The target was a polymerase nucleotidyl transferase domain-containing protein.

Target sequence: MKEEVKKILLEIVEKLKREYKPIKIILYDSYAYGNPTEDSDIDLLILKNTNKRRVDRFVQVKRIIYNPNCKIPVSPLVYSPEELEERLRIGDDFIKEIIQKGTILYERASS

Starting minibinder sequence: NKELKEFIKVANKKPFSVEEATKKLSKFINKVEKKYPGKPRERYRITKEMYKVLDKILVKELKEQ

Nothing was measured in the laboratory; all structures and outcomes were computed predictions.

The first trial combined R43L+Y44W on the binder's third helix. R43 had formed a salt bridge with target D92 while lying near the like-charged R87. Y44 had packed against target L77, Y79, F94 and I95 and hydrogen-bonded to Y79 and D92. In predicted binding, the variant was a regression from the starting design, which remained the current lead. L43 held no stable contact, and W44 kept only L77 and F94 while adding a hydrogen bond to target Y28. The larger indole probably could not reproduce the tyrosine's fit, although either swap may have contributed.

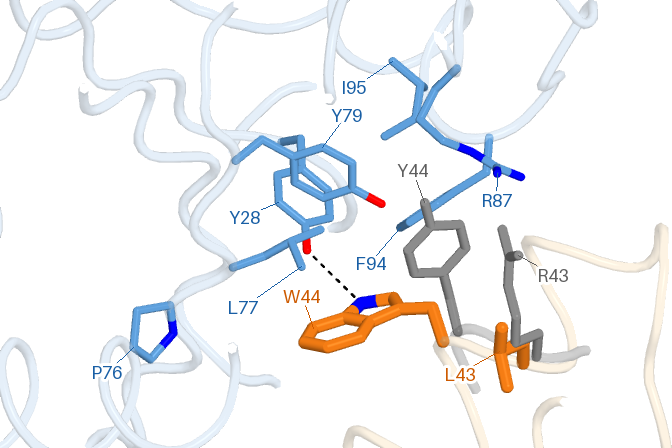
R43L+Y44W near target Y28, L77, Y79, R87, F94 and I95, with old side chains in gray, new ones in orange and target residues in blue. In every panel, a dashed line is a polar contact in that particular model; a bond that most other predictions lack is treated as absent in the text.

In R41F+L54I, the outgoing arginine had rested on target F94 and paired with E97, and the leucine had touched target F58 and V59. Predicted binding was essentially unaffected, and the swaps were not kept. F41 lay against target D93, F94 and E97, while I54 reached only F58. The ring's added packing may have offset the lost salt bridge.

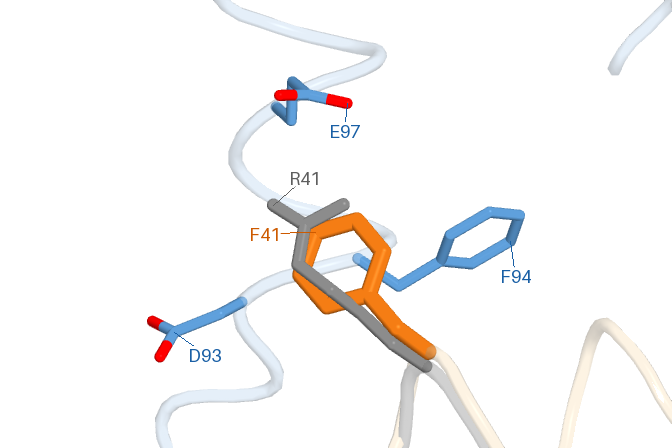
R41F beside target D93, F94 and E97.

L58N+L62I altered the far end of the third helix, where binder L58 had nestled among target V59, K62 and R63, and binder L62 had leaned on Y66. Modelled binding trailed that of the current lead. N58 touched only target R63, to which it hydrogen-bonded, while I62 reached R63 and Y66. As the isoleucine preserved its predecessor's contact, the likelier cause was the loss of nonpolar packing at binder position 58.

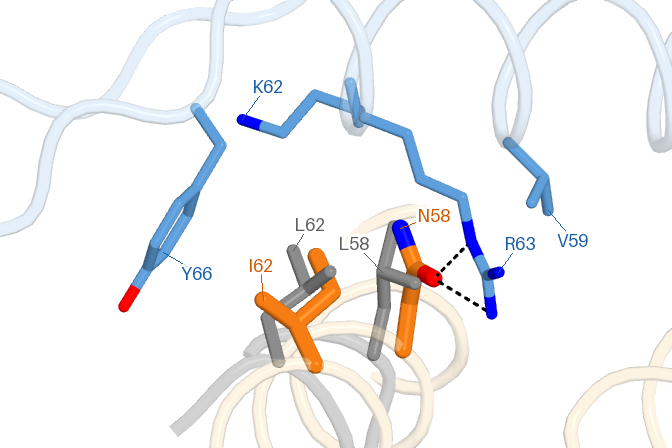
L58N+L62I with target V59, K62, R63 and Y66.

T22I+K63R replaced a second-helix threonine that sat against target V55 and a lysine that only grazed target Y66. The variant was level with the current lead in predicted affinity and was set aside. I22 extended to target V59 as well as V55, and the new arginine stayed peripheral. The extra hydrophobic contact brought no evident benefit.

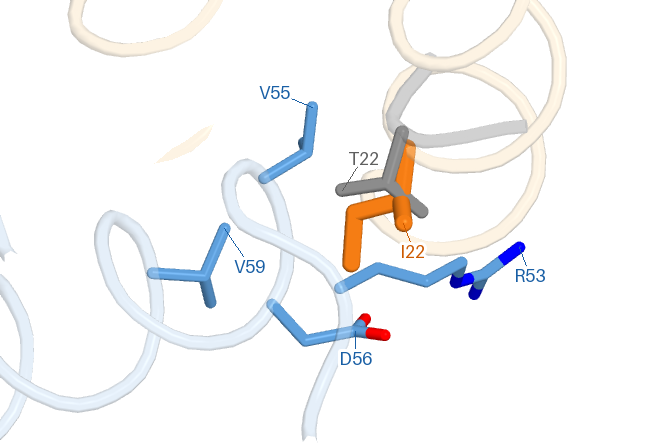
T22I with target R53, V55, D56 and V59.

Y44F+L58G removed the hydroxyl that had bonded to target Y79 and D92, together with the side chain that had packed among target V59, K62 and R63. The calculation suggested far poorer binding. The variant could not be placed reliably on the target, so its contacts were unknown. Weakening two separate anchors at once was a plausible cause, and glycine may also have destabilized the helix.

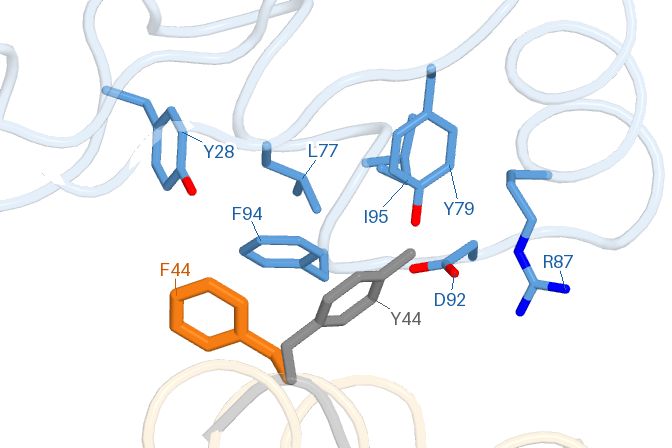
Y44F with target Y28, L77, Y79, R87, D92, F94 and I95.

K23D+S26T was examined next. Both second-helix residues had been marginal, K23 brushing target R53 and S26 brushing R53 and V55. Predicted binding was enhanced, and this variant became the current lead. D23 formed a salt bridge with R53, whereas T26 remained as peripheral as the serine. Turning a like charge into an opposite one was the likely source of the gain, though the two swaps were never separated.

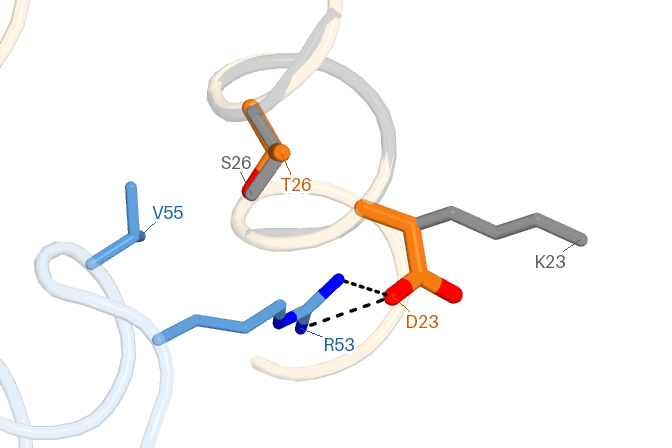
K23D+S26T beside target R53 and V55.

On this new background, E33S+L62K exchanged a glutamate paired with target R54 and the leucine resting on Y66. The result was a step back in predicted binding. S33 had no lasting contact, and although the new lysine touched target R63 and Y66, binder L58 lost its packing on R63. The missing salt bridge and a positive charge placed beside an arginine could each have been responsible.

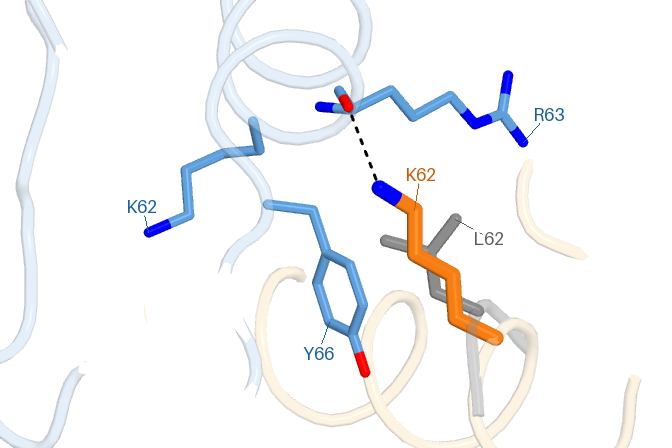
Binder swap L62K with target K62, R63 and Y66.

T22S+R41Y followed. In the current lead, T22 had packed on target V55 and hydrogen-bonded to R53, while R41 had engaged the D93 backbone, F94 and E97. For this pair, computed binding held steady, and neither swap was retained. S22 only skimmed the target. Y41 kept the backbone bond, packed against all three of the arginine's partners and hydrogen-bonded to E97, so a ring with a polar tip appeared able to stand in for arginine.

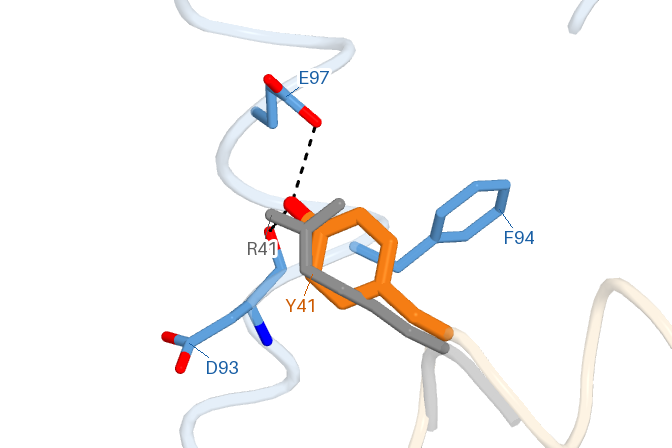
R41Y with target D93, F94 and E97.

L58E+K63M changed the leucine lying among target V59, K62 and R63 and the lysine at the edge of Y66. Predicted binding fell far behind that of the current lead. E58 touched target V59 and gained a salt bridge with R63 but lost the packing on K62 and R63; M63 hardly met the target. Despite the two positive charges nearby, this site seemed to favor a nonpolar group against the hydrocarbon stems of those side chains.

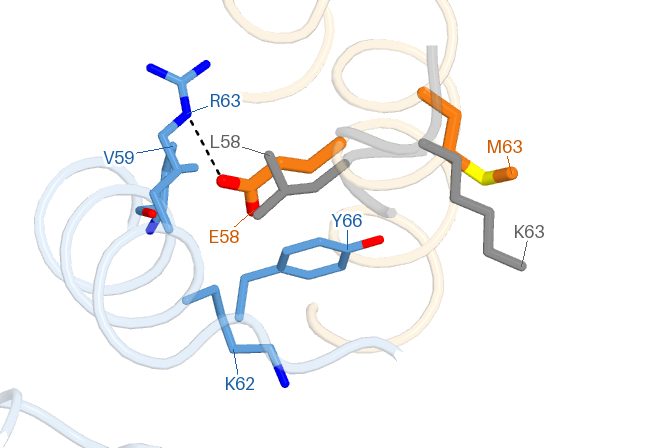
L58E+K63M with target V59, K62, R63 and Y66.

R41L+Y44T replaced the arginine at target D93, F94 and E97 and the tyrosine at L77, Y79, D92, F94 and I95. The variant showed a loss of predicted affinity. Neither new residue kept a stable contact, and binder K48 and K52 both lost their salt bridges to target D41. The shorter side chains probably failed to reach the surface, loosening the neighboring turns of the helix from the target.

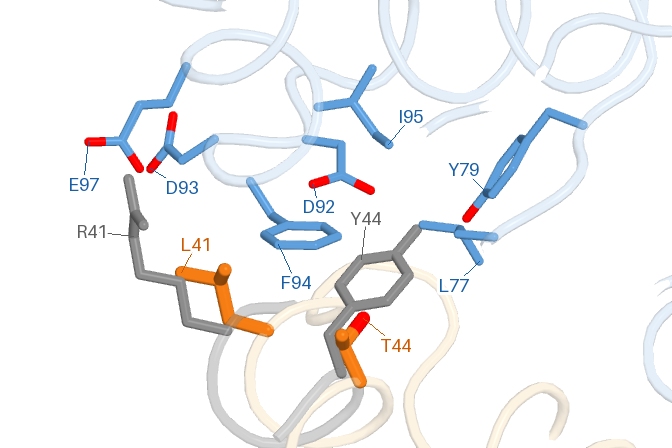
R41L+Y44T with target L77, Y79, D92, D93, F94, I95 and E97.

I8E+R43S involved a first-helix isoleucine with no steady hold on the target and the arginine between target D92 and R87. The modelling pointed to unchanged binding, so the current lead stood. Neither replacement engaged the target, and binder Y44 lost its hydrogen bond to D92 and its packing on I95. R43 thus appeared dispensable, perhaps because repulsion from R87 had offset its attraction to D92.

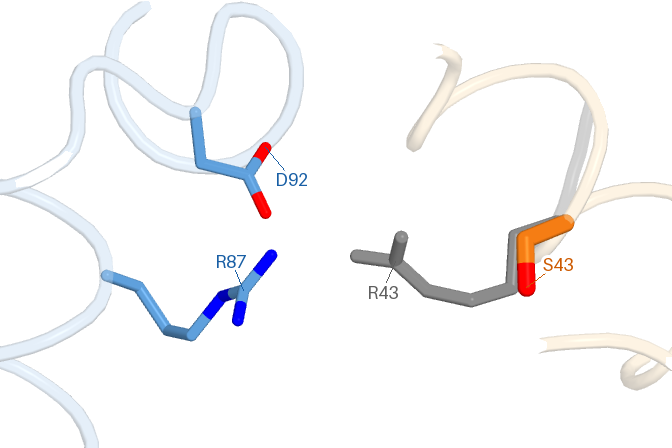
R43S near target R87 and D92.

The next trial, D23W+P40M, removed the aspartate paired with target R53 and the proline that sat on D92 at the start of the third helix. Predicted binding was diminished. W23 packed against R53 without a salt bridge, and M40 reached target I90 as well as D92, but binder R43 lost its pairing with D92 and Y44 its packing on Y79. Added bulk apparently did not compensate for the lost charge pairs or for the proline's rigidity.

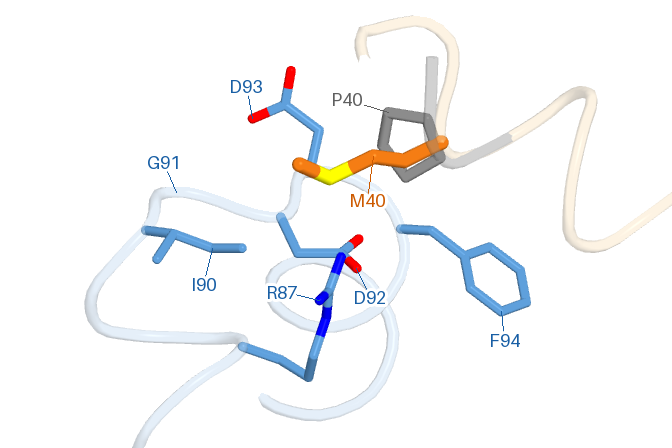
P40M with target R87, I90, G91, D92, D93 and F94.

L58Y+K63F put aromatic rings in place of the leucine among target V59, K62 and R63 and the lysine skirting Y66. This was a large predicted regression from the current lead. Y58 made no stable contact, and binder E61 lost its salt bridge to target R63, although F63 now lay against target K62, R63 and Y66. The tyrosine was probably too large for the leucine's site, and the new packing farther along did not make up for it.

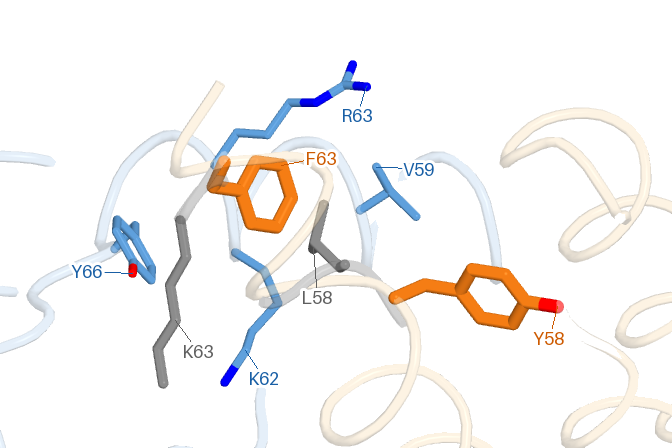
L58Y+K63F with target V59, K62, R63 and Y66.

R41E+L54K reversed the charge facing target E97 and introduced one where leucine had met target F58 and V59. Computed binding suffered severely, and no trustworthy arrangement of the complex emerged. A glutamate would be expected to repel target D93 and E97, and a lysine would sit poorly on a hydrophobic patch, but their shares could not be separated.

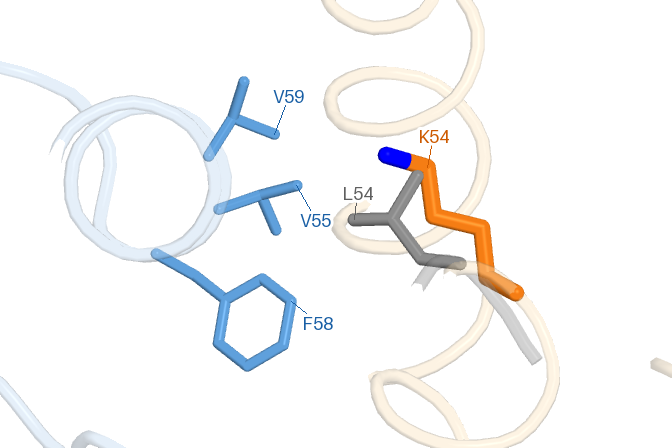
L54K with target V55, F58 and V59, the variant being overlaid on the earlier design's pose.

A11V+R43M changed a first-helix alanine that had no stable target contact and the arginine lying between target D92 and R87. Predicted binding surpassed that of the current lead, and both swaps were carried forward. V11 stayed clear of the target and M43 only grazed R87, while binder Y44 traded packing on Y79 for packing on D92. The contacts did not readily explain the gain. Relief of repulsion was unlikely to be the whole reason, since the serine variant had also removed that charge; methionine's helix preference or an effect of valine on the binder's fold may have helped.

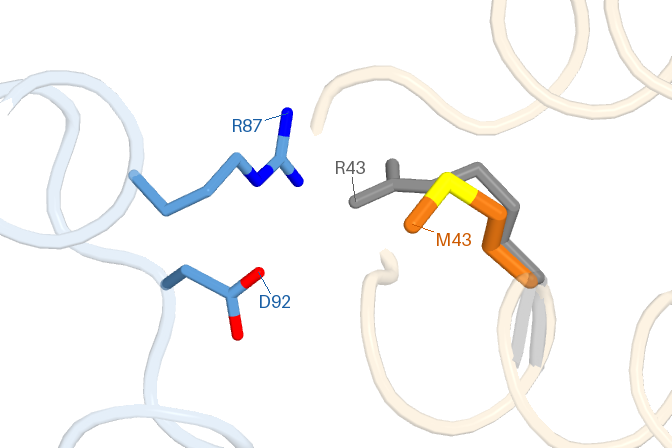
R43M near target R87 and D92.

K5E+R41Y replaced a first-helix lysine with no regular target contact and R41, which now paired with both target D93 and E97 besides touching F94 and the D93 backbone. The variant reached parity in predicted affinity and was not adopted. E5 made no lasting contact. Y41 kept the backbone bond, packed on D93 and F94 and hydrogen-bonded to E97, again appearing to compensate for the arginine's charge.

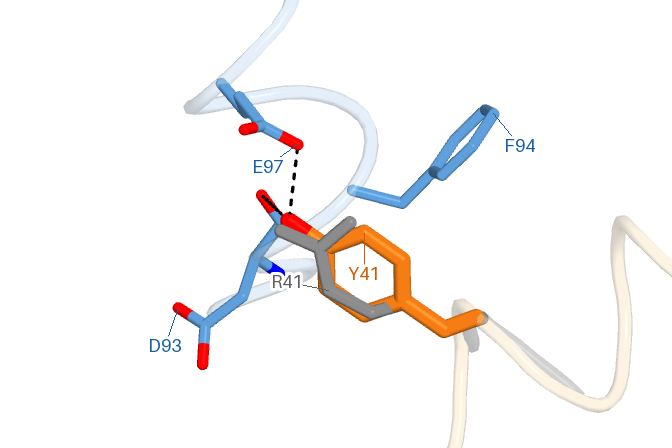
R41Y beside target D93, F94 and E97.

R41F+L62A exchanged the same arginine and shortened the leucine on target Y66. The prediction indicated poorer binding. F41 packed on target D93 and F94 without polar bonds, A62 still touched Y66, and binder L58 lost target R63 while gaining F58. Since phenylalanine had been tolerated earlier, the small alanine was a plausible cause, though the arginine may have mattered more in this lead.

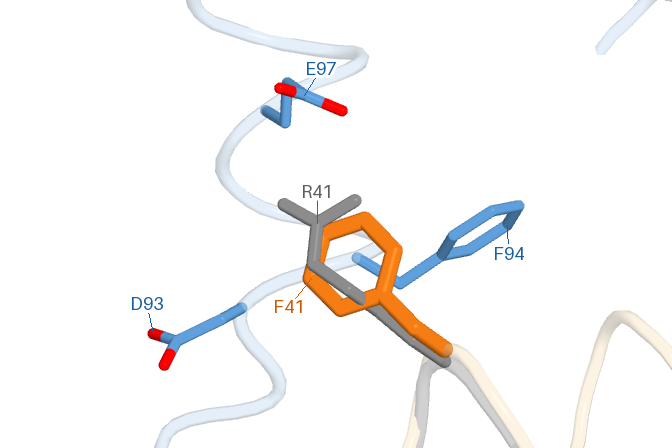
R41F with target D93, F94 and E97.

P40V+L58F replaced the proline on target D92 and the leucine among target V59, K62 and R63. Predicted binding was sharply reduced. Both new residues kept their predecessors' partners, and the one notable loss was the salt bridge from binder E61 to target R63, so the contacts hardly accounted for the size of the drop. The ring may have crowded that arginine, or the helix may have missed its opening proline.

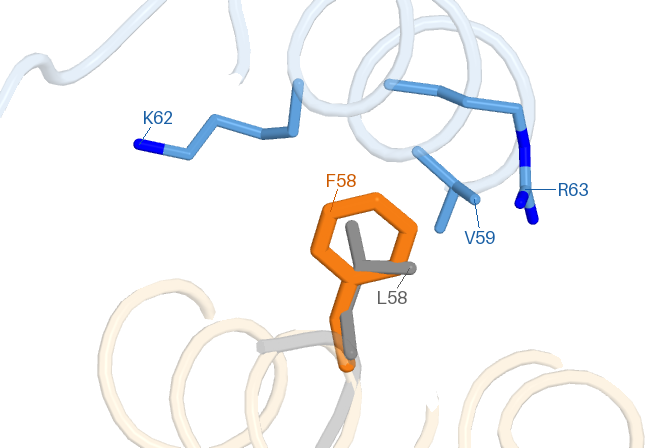
L58F with target V59, K62 and R63.

R41Y+L62I changed the arginine at target D93, F94 and E97 and the leucine on Y66. Predicted binding was no different from that of the current lead, which stayed in place. Y41 again combined packing with hydrogen bonds to the D93 backbone and E97, I62 held Y66, and binder V59 also reached that ring. The tolerance of isoleucine here suggested that asparagine had been the costly half of L58N+L62I.

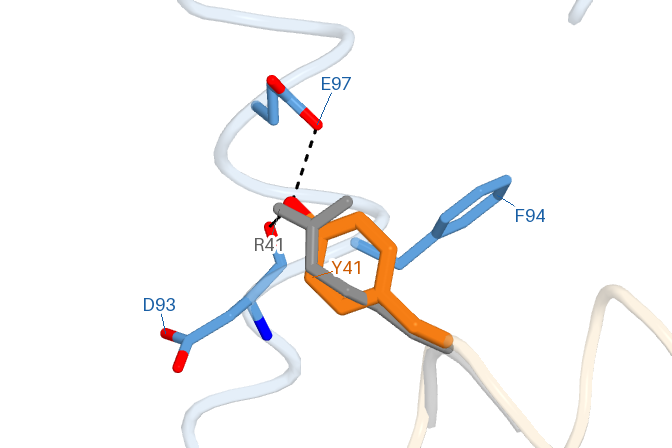
R41Y against target D93, F94 and E97.

The best design overall was therefore the starting sequence with A11V+K23D+S26T+R43M. It had a confidently modelled interface and was predicted to bind far better than the start.

Final sequence: NKELKEFIKVVNKKPFSVEEATDKLTKFINKVEKKYPGKPREMYRITKEMYKVLDKILVKELKEQ

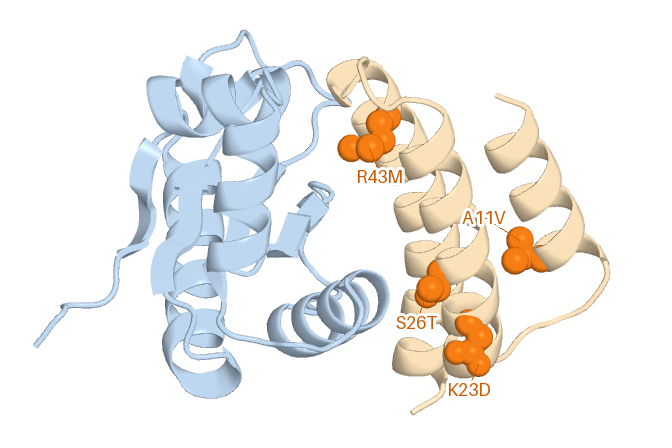
The whole final complex, with the target in pale blue, the binder in pale orange and side chains that differ from the start as orange spheres.

Taken together, the predictions favored two anchors on the binder's third helix. One was Y44, with its ring against target L77, F94 and I95 and hydrogen bonds to Y79, R87 and D92. The other was L58, a medium-sized aliphatic side chain among target V59, K62 and R63. Every variant that altered either lost predicted affinity, though always alongside a second swap. Between them, binder Y51 and L54 covered target F58, with leucine or isoleucine acceptable at position 54. The same two side chains suited binder position 62, against target Y66.

Around this core, the predictions favored complementary charge. Acidic binder residues D23, E33 and E61 met target R53, R54 and R63, binder D55 met target K62, and binder K48 and K52 faced the acidic patch at target D41 and D43. Binder position 41 accepted arginine or tyrosine, each able to pack on target F94 while bonding to D93 and E97. Position 43 needed no charge, and position 22 tolerated side chains from serine to isoleucine. The swaps to avoid, on this computed evidence, were polar, aromatic or absent side chains at binder position 58, replacement of Y44, and, less certainly, an acid at 41, a lysine at 54 or 62, an alanine at 62, and loss of P40.